The target is the serine/threonine-protein kinase BtrW from Alcaligenaceae, and the sequence here may represent one domain of it. The binder is a nanobody, numbered sequentially along its chain rather than by an antibody convention.

Target sequence: MPPQPDTLDLVPDQNAVAAALQWLEGIAERDAWPPKLGFGLSLSLDEALTNIVDYAFDDPATAGTPPAVTLHCRQDGTGIALEIVDNGRPHDPTKTPPPVLAASLDEAEIGGHGLRLMRHYLDELRYARSGGRNRLTLVARAG

Starting nanobody: QVQLQESGGGLVQPGGSLRLSCAASGTTLSTNLTGWYRQAPGKERELVASIWRSGSTAYAESVEGRFTISRDNVKNTLYLQMNSLKPEDTAMYYCRDHYTRSWGQGTQVTVSS

Predicted starting complex, target first:
Amino acid sequence: MPPQPDTLDLVPDQNAVAAALQWLEGIAERDAWPPKLGFGLSLSLDEALTNIVDYAFDDPATAGTPPAVTLHCRQDGTGIALEIVDNGRPHDPTKTPPPVLAASLDEAEIGGHGLRLMRHYLDELRYARSGGRNRLTLVARAG
Amino acid sequence: QVQLQESGGGLVQPGGSLRLSCAASGTTLSTNLTGWYRQAPGKERELVASIWRSGSTAYAESVEGRFTISRDNVKNTLYLQMNSLKPEDTAMYYCRDHYTRSWGQGTQVTVSS
């Protein structure tokens, strides 16, 4: 078995993002990814998983199953696909609800800046909800 | 508590140089994916340079050859050496520690004649 598996199961706690980034770095090194592709996926994983850890599990209605996140990394044509699956409440990060807030100087938090950052570094961003799970797919291609 | 403090920004003429520093406490930079980002007025925050735990580096195409990221593990400090500065490098520059999900408050770089 490879020492860095292509799937990682996480509990969505305060250590999840660090563990996920270390896991992804291990795959990037193992497979000799171009550095720009690896950094783009790492940046996007940071933003996406942070949202899941901070947002997806604050609803008591989902408490019947322990919170879980699974990451899958695979080849997708000429690029790399990273899937993030969680069992939290439905949340489609590709649909940025406009915040009501007025002239806040912290516009980075108001305007969905994490999503814009991810779209800058990714070739594809997809969301699906089924079977009580959110599935977010991040695709980056060598370029 | 994690804190990142950027410094070294300022006003500089085109062709000039600056060295940015990011002093870290509450985290150990040598074990983390870290980087420099910048945001110009009206633009999205963009990656400038990053350094992996292994020491491998990556740069935005617009700065490659002119900027160098480095890390001093004894001082727990991340650096960005910026040479041959251009007006389009004008931005607020931020240090990021991806493992702790921490940002610094930024340091302004202005390249203007």
């Amino acid at each position: 078995m490879p020492p860095q598996p292509d799937t990682l199961d996480l509990v969505p706690d305060q250590n999840a993002v660090a563990a996920a980034l270390q896991w992804l770095e291990g795959i990037a090194e193992r497979d000799a990814w171009p550095p720009k592709l690896g950094f783009g996926l790492s940046l996007s994983l940071d933003e996406a998983l942070t949202n899941i850890v901070d947002y997806a599990f604050d609803d008591p209605a989902t408490a019947g199953t322990p919170p879980a996140v699974t990451l899958h990394c695979r080849q997708d044509g000429t690029g790399i696909a990273l899937e993030i699956v969680d069992n939290g409440r439905p949340h489609d990060p590709t649909k940025t609800p406009p915040p009501v807030l007025a002239a806040s100087l912290d516009e980075a938090e108001i305007g969905g800046h994490g999503l814009r950052l991810m779209r800058h570094y990714l070739d594809e961003l997809r969301y699906a909800r089924s079977g009580g799970r959110n599935r977010l797919t991040l695709v980056a291609r060598a370029g | 508590q994690v804190q990142l403090q950027e410094s070294g920004g300022g006003l500089v003429q085109p062709g000039g140089s600056l060295r940015l520093s990011c002093a870290a406490s509450g985290t150990t930079l040598s074990t983390n994916l870290t980087g420099w980002y910048r945001q110009a007025p009206g633009k999205e925050r963009e990656l400038v340079a990053s350094i992996w735990r292994s020491g491998s580096t990556a740069y935005a195409e617009s700065v490659e050859g002119r900027f160098t990221i480095s890390r001093d593990n004894v001082k727990n400090t991340l650096y960005l050496q910026m040479n041959s500065l251009k007006p389009e490098d004008t931005a607020m520059y931020y240090c990021r520690d991806h493992y702790t999900r921490s940002w610094g408050q930024g340091t302004q770089v202005t390249v203007s004649s």

The site lies on helices of the target and mixes nonpolar, polar and charged side chains. All structures and effects described here come from computation, and none has been measured in an experiment. Each mutant makes one swap in the best design so far and is compared with it.

## Ala58 to Phe

The first mutant changes Ala58 to Phe in the nanobody's CDR2, and predicted affinity increases greatly. The starting design has no reliably modelled position on the target, so Ala58 has no contacts to compare. With Phe58 the complex takes shape, and the ring rests against target Lys36, Phe39 and Tyr121. Two aromatic rings and the hydrocarbon stem of a lysine probably offer a nonpolar surface that alanine is too short to cover. The swap is carried forward.

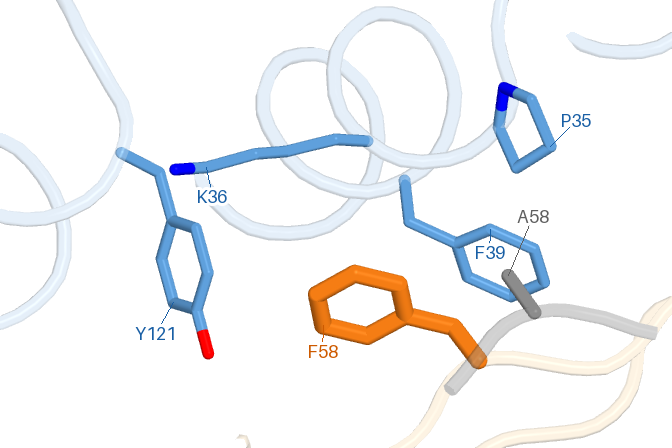
Ala58 to Phe is shown with target Pro35, Lys36, Phe39 and Tyr121, the old side chain in gray, the new one in orange and the target residues in blue. Dashes in these pictures mark polar contacts in a single prediction; the description keeps to bonds found in a majority of the models.

## Ser54 to Thr

Swapping Ser54 to Thr in CDR2 is predicted to destabilize the complex. Ser54 makes a backbone hydrogen bond to target Glu25 and another hydrogen bond to Glu29, whereas Thr54 only grazes those residues. Threonine keeps the hydroxyl, but its extra methyl group may disturb the geometry these bonds need. Serine stays.

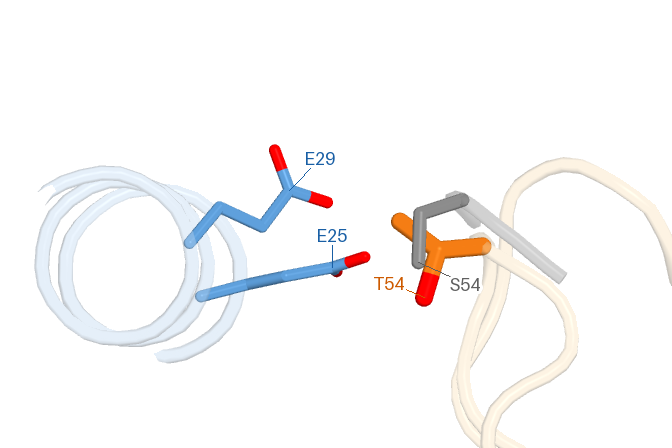
Ser54 to Thr is shown beside target Glu25 and Glu29.

## Arg101 to Met

With Arg101 changed to Met in CDR3, predicted affinity decreases sharply. Arg101 lies against target Val17 and Thr50 and forms a salt bridge with Asp54, while the mutant can no longer be placed reliably. Methionine is long and flexible but uncharged, which suggests that the charge pair helps anchor this loop. Arginine is retained.

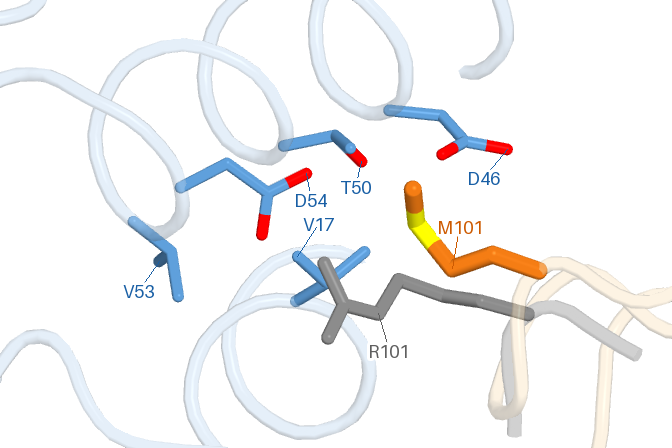
Arg101 to Met is shown with target Val17, Asp46, Thr50, Val53 and Asp54.

## Phe58 to Leu

Back in CDR2, Phe58 to Leu decreases predicted affinity. Leucine touches the same target residues, Lys36, Phe39 and Tyr121, and nanobody Arg45 gains a contact with target His113. The contacts alone therefore do not explain the loss. A flat ring may simply fit these aromatic neighbours more closely than a smaller, branched side chain. Phe58 remains.

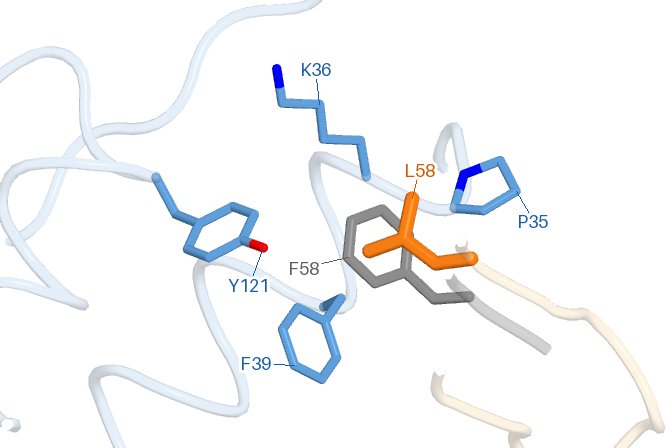
Phe58 to Leu is shown among target Pro35, Lys36, Phe39 and Tyr121.

## Phe58 to Ile

Changing Phe58 to Ile is predicted to destabilize the complex. Ile58 still meets target Lys36 and Phe39 but loses Tyr121, and a new contact between nanobody Glu44 and target His113 does not make up the difference. Taken with leucine, this suggests that shape matters here as well as hydrophobicity. The best design so far keeps phenylalanine.

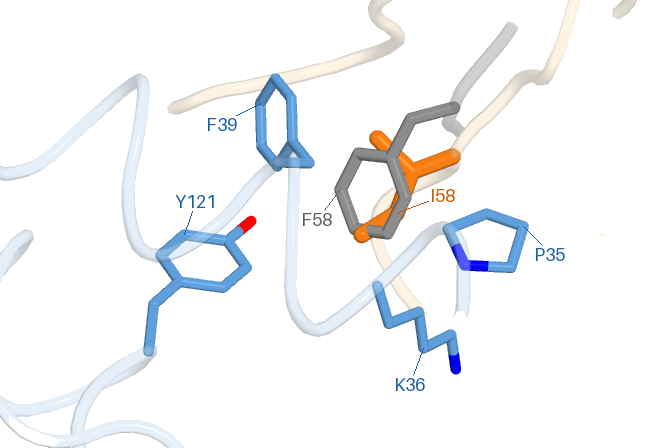
Phe58 to Ile is shown with target Pro35, Lys36, Phe39 and Tyr121.

## Ser56 to Pro

Ser56 to Pro, also in CDR2, leaves predicted affinity essentially unchanged. Ser56 has no lasting contact with the target, and Pro56 merely brushes target Phe39. Nanobody Glu44 again meets target His113. Proline restricts the backbone, but at the margin of the interface this seems to bring neither benefit nor cost. The swap is not adopted.

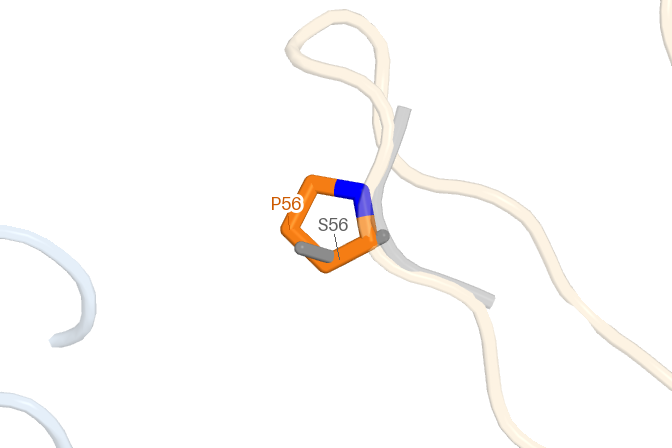
Ser56 to Pro is shown with no target residue near enough to be drawn.

## Trp52 to Tyr

When Trp52 in CDR2 becomes Tyr, predicted affinity increases. Tryptophan spreads across target Glu25, Ala28, Glu29, Gly38 and Phe39 without hydrogen bonding. Tyrosine keeps the packing with Glu25 and Phe39 and adds hydrogen bonds to Ser42 and the backbone of Gly38. The likely advantage is a ring tipped with a hydroxyl, which suits both the nonpolar and polar parts of this surface.

Elsewhere, nanobody Leu47 and His98 come against target Leu43, and nanobody Ser56 hydrogen bonds to target Glu29. Tyr52 joins Phe58 in the best design so far.

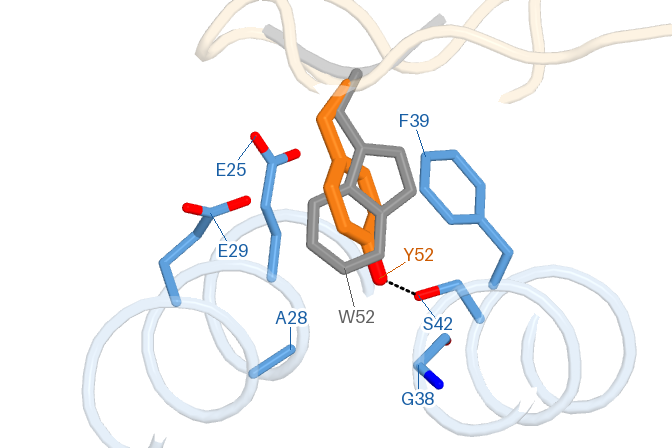
Trp52 to Tyr is shown with target Glu25, Ala28, Glu29, Gly38, Phe39 and Ser42.

## Tyr99 to Asn

The swap of Tyr99 to Asn in CDR3 is predicted to stabilize the complex. Tyr99 touches target Ala18, Leu21 and Gln22, whereas Asn99 touches only Ala18. Nanobody Leu33 also loses its contact with target Leu21.

The gains appear in other loops. Nanobody Thr31 makes a backbone hydrogen bond to target Gln22, and nanobody Arg53 forms a hydrogen bond to the Gln22 backbone and a salt bridge with target Glu25. Removing the ring may let these polar groups approach the helix, so a residue can improve a design while making fewer contacts itself. Asn99 is carried forward.

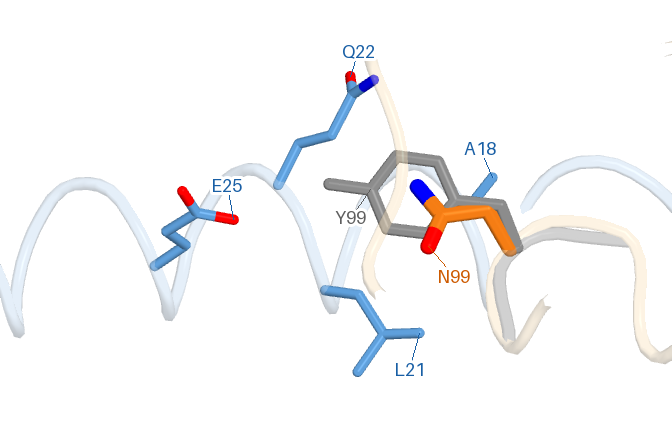
Tyr99 to Asn is shown with target Ala18, Leu21, Gln22 and Glu25.

## Ser54 to Gly

Predicted affinity decreases steeply when Ser54 in CDR2 is changed to Gly. Serine's hydrogen bonds to target Glu25 and Glu29 disappear, and glycine holds no lasting contact. Nanobody Thr31 and Arg53 lose their hydrogen bonds to target Gln22, and Phe58 loses a contact with target Pro35, although nanobody Arg45 gains one with His113.

Glycine removes the hydroxyl and frees the backbone, which may unsettle the whole loop. Since threonine also fares worse, the position appears to need a small, unbranched hydrogen bond donor. Serine is kept.

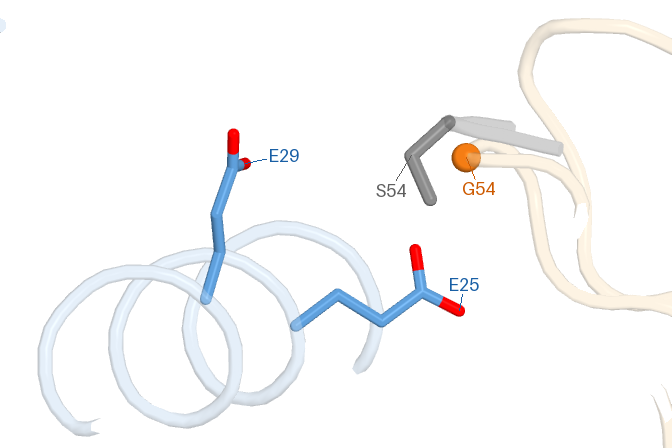
Ser54 to Gly is shown next to target Glu25 and Glu29.

## Tyr52 to Leu

Replacing Tyr52 with Leu in CDR2 is predicted to destabilize the complex strongly. In the best design so far, tyrosine lies against target Glu25, Ala28 and Phe39 and hydrogen bonds to Gly38 and Ser42. Leucine retains only Phe39, probably because it lacks both the reach and the hydroxyl.

Nanobody Thr31 and Arg53 also lose their hydrogen bonds to target Gln22, and nanobody Leu47 parts from target Leu43. New contacts from Arg53 to target Glu29 and from Asn99 to target Leu21 do not compensate. Tyrosine stays.

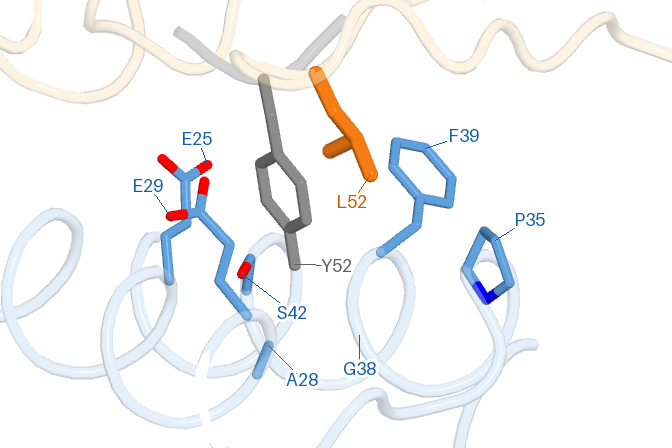
Tyr52 to Leu is shown with target Glu25, Ala28, Glu29, Pro35, Gly38, Phe39 and Ser42.

## Arg101 to Lys

Arg101 to Lys in CDR3 decreases predicted affinity. Lysine preserves the salt bridge with target Asp54 and touches Thr50, while nanobody Asn99 gains target Leu21, so no lost contact accounts for the result. Arginine's broad guanidinium group may pair better with a carboxylate than lysine's amine does. The milder loss than with methionine is consistent with charge being the main requirement. Arg101 remains.

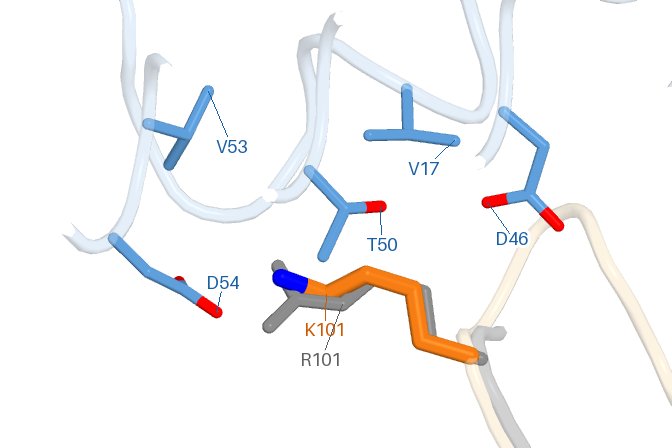
Arg101 to Lys is shown with target Val17, Asp46, Thr50, Val53 and Asp54.

## Thr31 to Tyr

In CDR1, changing Thr31 to Tyr is predicted to destabilize the complex. Both residues make the same backbone hydrogen bond to target Gln22, an interaction that needs no particular side chain. The ring adds bulk without finding a new partner, and the contacts leave the decrease unexplained. Threonine is retained.

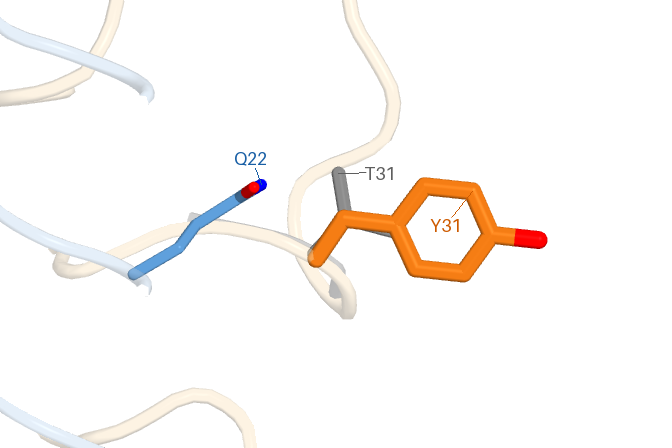
Thr31 to Tyr is shown beside target Gln22.

## Phe58 to Asp

Swapping Phe58 to Asp in CDR2 brings a large decrease in predicted affinity. Phenylalanine covers target Pro35, Lys36, Phe39 and Tyr121, but with aspartate no dependable arrangement of the complex emerges. Although Lys36 could in principle pair with an acid, a short, charged side chain is probably a poor match for this largely nonpolar patch. The ring stays.

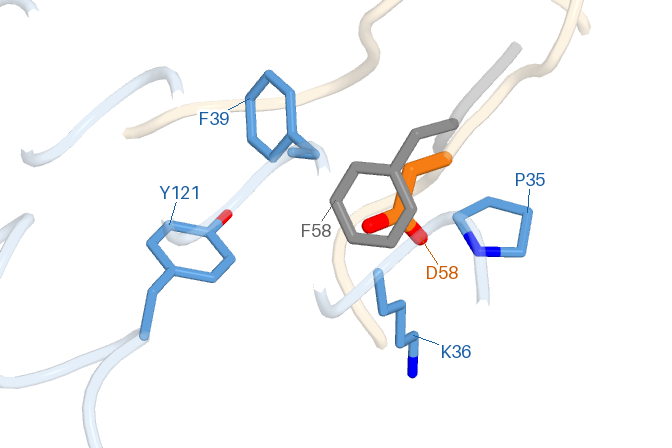
Phe58 to Asp is shown with target Pro35, Lys36, Phe39 and Tyr121.

## Asn99 to His

The mutant with Asn99 changed to His in CDR3 is predicted to destabilize the complex severely. Asn99 touches target Ala18, while the histidine version has no trustworthy placement from which to read contacts. A ring may crowd this spot, but size cannot be the whole explanation, since the larger tyrosine supports a modelled complex in earlier designs. Asparagine is kept.

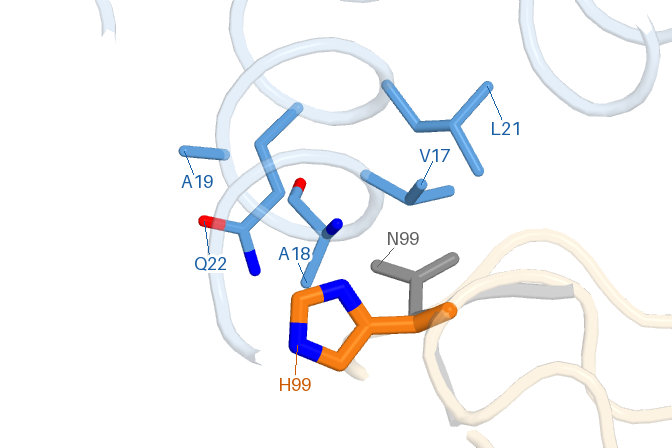
Asn99 to His is laid onto the earlier design's pose, with target Val17, Ala18, Ala19, Leu21 and Gln22.

## Tyr52 to Val

With Tyr52 changed to Val in CDR2, predicted affinity decreases by a wide margin. Valine keeps only target Phe39, giving up the packing with Glu25 and Ala28 and the hydrogen bonds to Gly38 and Ser42. Nanobody Leu47 loses target Leu43, and nanobody Arg53 leaves target Gln22 and gains a salt bridge with Glu29. Asn99 picks up target Leu21. The resemblance to the leucine mutant suggests that a ring here also helps seat the surrounding residues. Tyr52 stays.

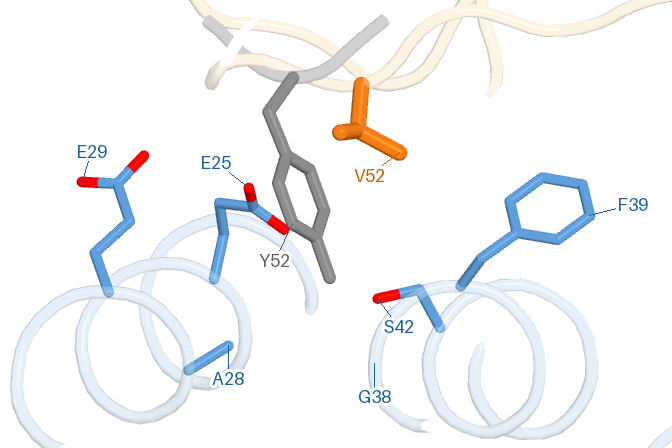
Tyr52 to Val is shown with target Glu25, Ala28, Glu29, Gly38, Phe39 and Ser42.

## The best design and what the target favors

The best design overall combines Ala58 to Phe, Trp52 to Tyr and Tyr99 to Asn. Its interface is modelled with confidence, and its predicted affinity is far higher than that of the starting nanobody.

Final nanobody: QVQLQESGGGLVQPGGSLRLSCAASGTTLSTNLTGWYRQAPGKERELVASIYRSGSTFYAESVEGRFTISRDNVKNTLYLQMNSLKPEDTAMYYCRDHNTRSWGQGTQVTVSS

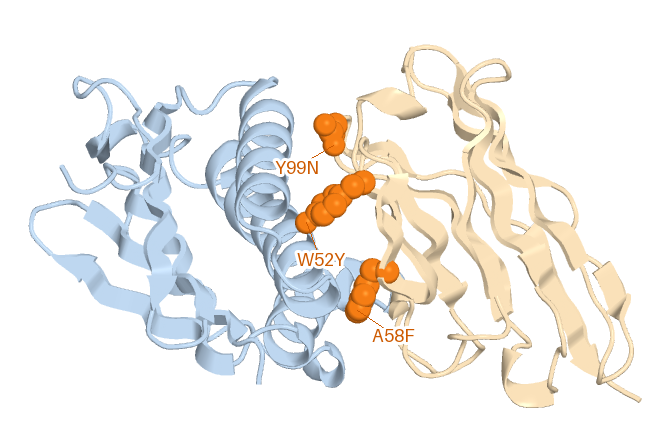
The whole final complex is shown with the target in pale blue, the binder in pale orange and the side chains that differ from the start as orange spheres.

The predictions favor a binder that surrounds target Phe39, as nanobody Leu33, Ser50, Tyr52 and Phe58 do. Position 58 does best with an aromatic ring that also reaches target Pro35, Lys36 and Tyr121. Position 52 does best with tyrosine, which combines packing with hydrogen bonds to target Gly38 and Ser42.

Around this core, the predictions favor polar partners for the target's acids: serine at 54 for Glu25 and Glu29, and arginine at 101 for Asp54. Asparagine is preferred at 99, where it appears to leave room for Thr31 and Arg53 to bond with target Gln22. The modelled interface also pairs nanobody Arg53 with target Glu25, Arg96 and His98 with target Asp46, and framework Glu44 and Leu47 with target Arg116 and Leu43 respectively, though no swap tests these positions.

The predictions argue against aliphatic side chains at 52 or 58, an acid at 58, branching or loss of the side chain at 54, and rings at 31 or 99. At 101 they disfavor lysine and, more strongly, uncharged methionine.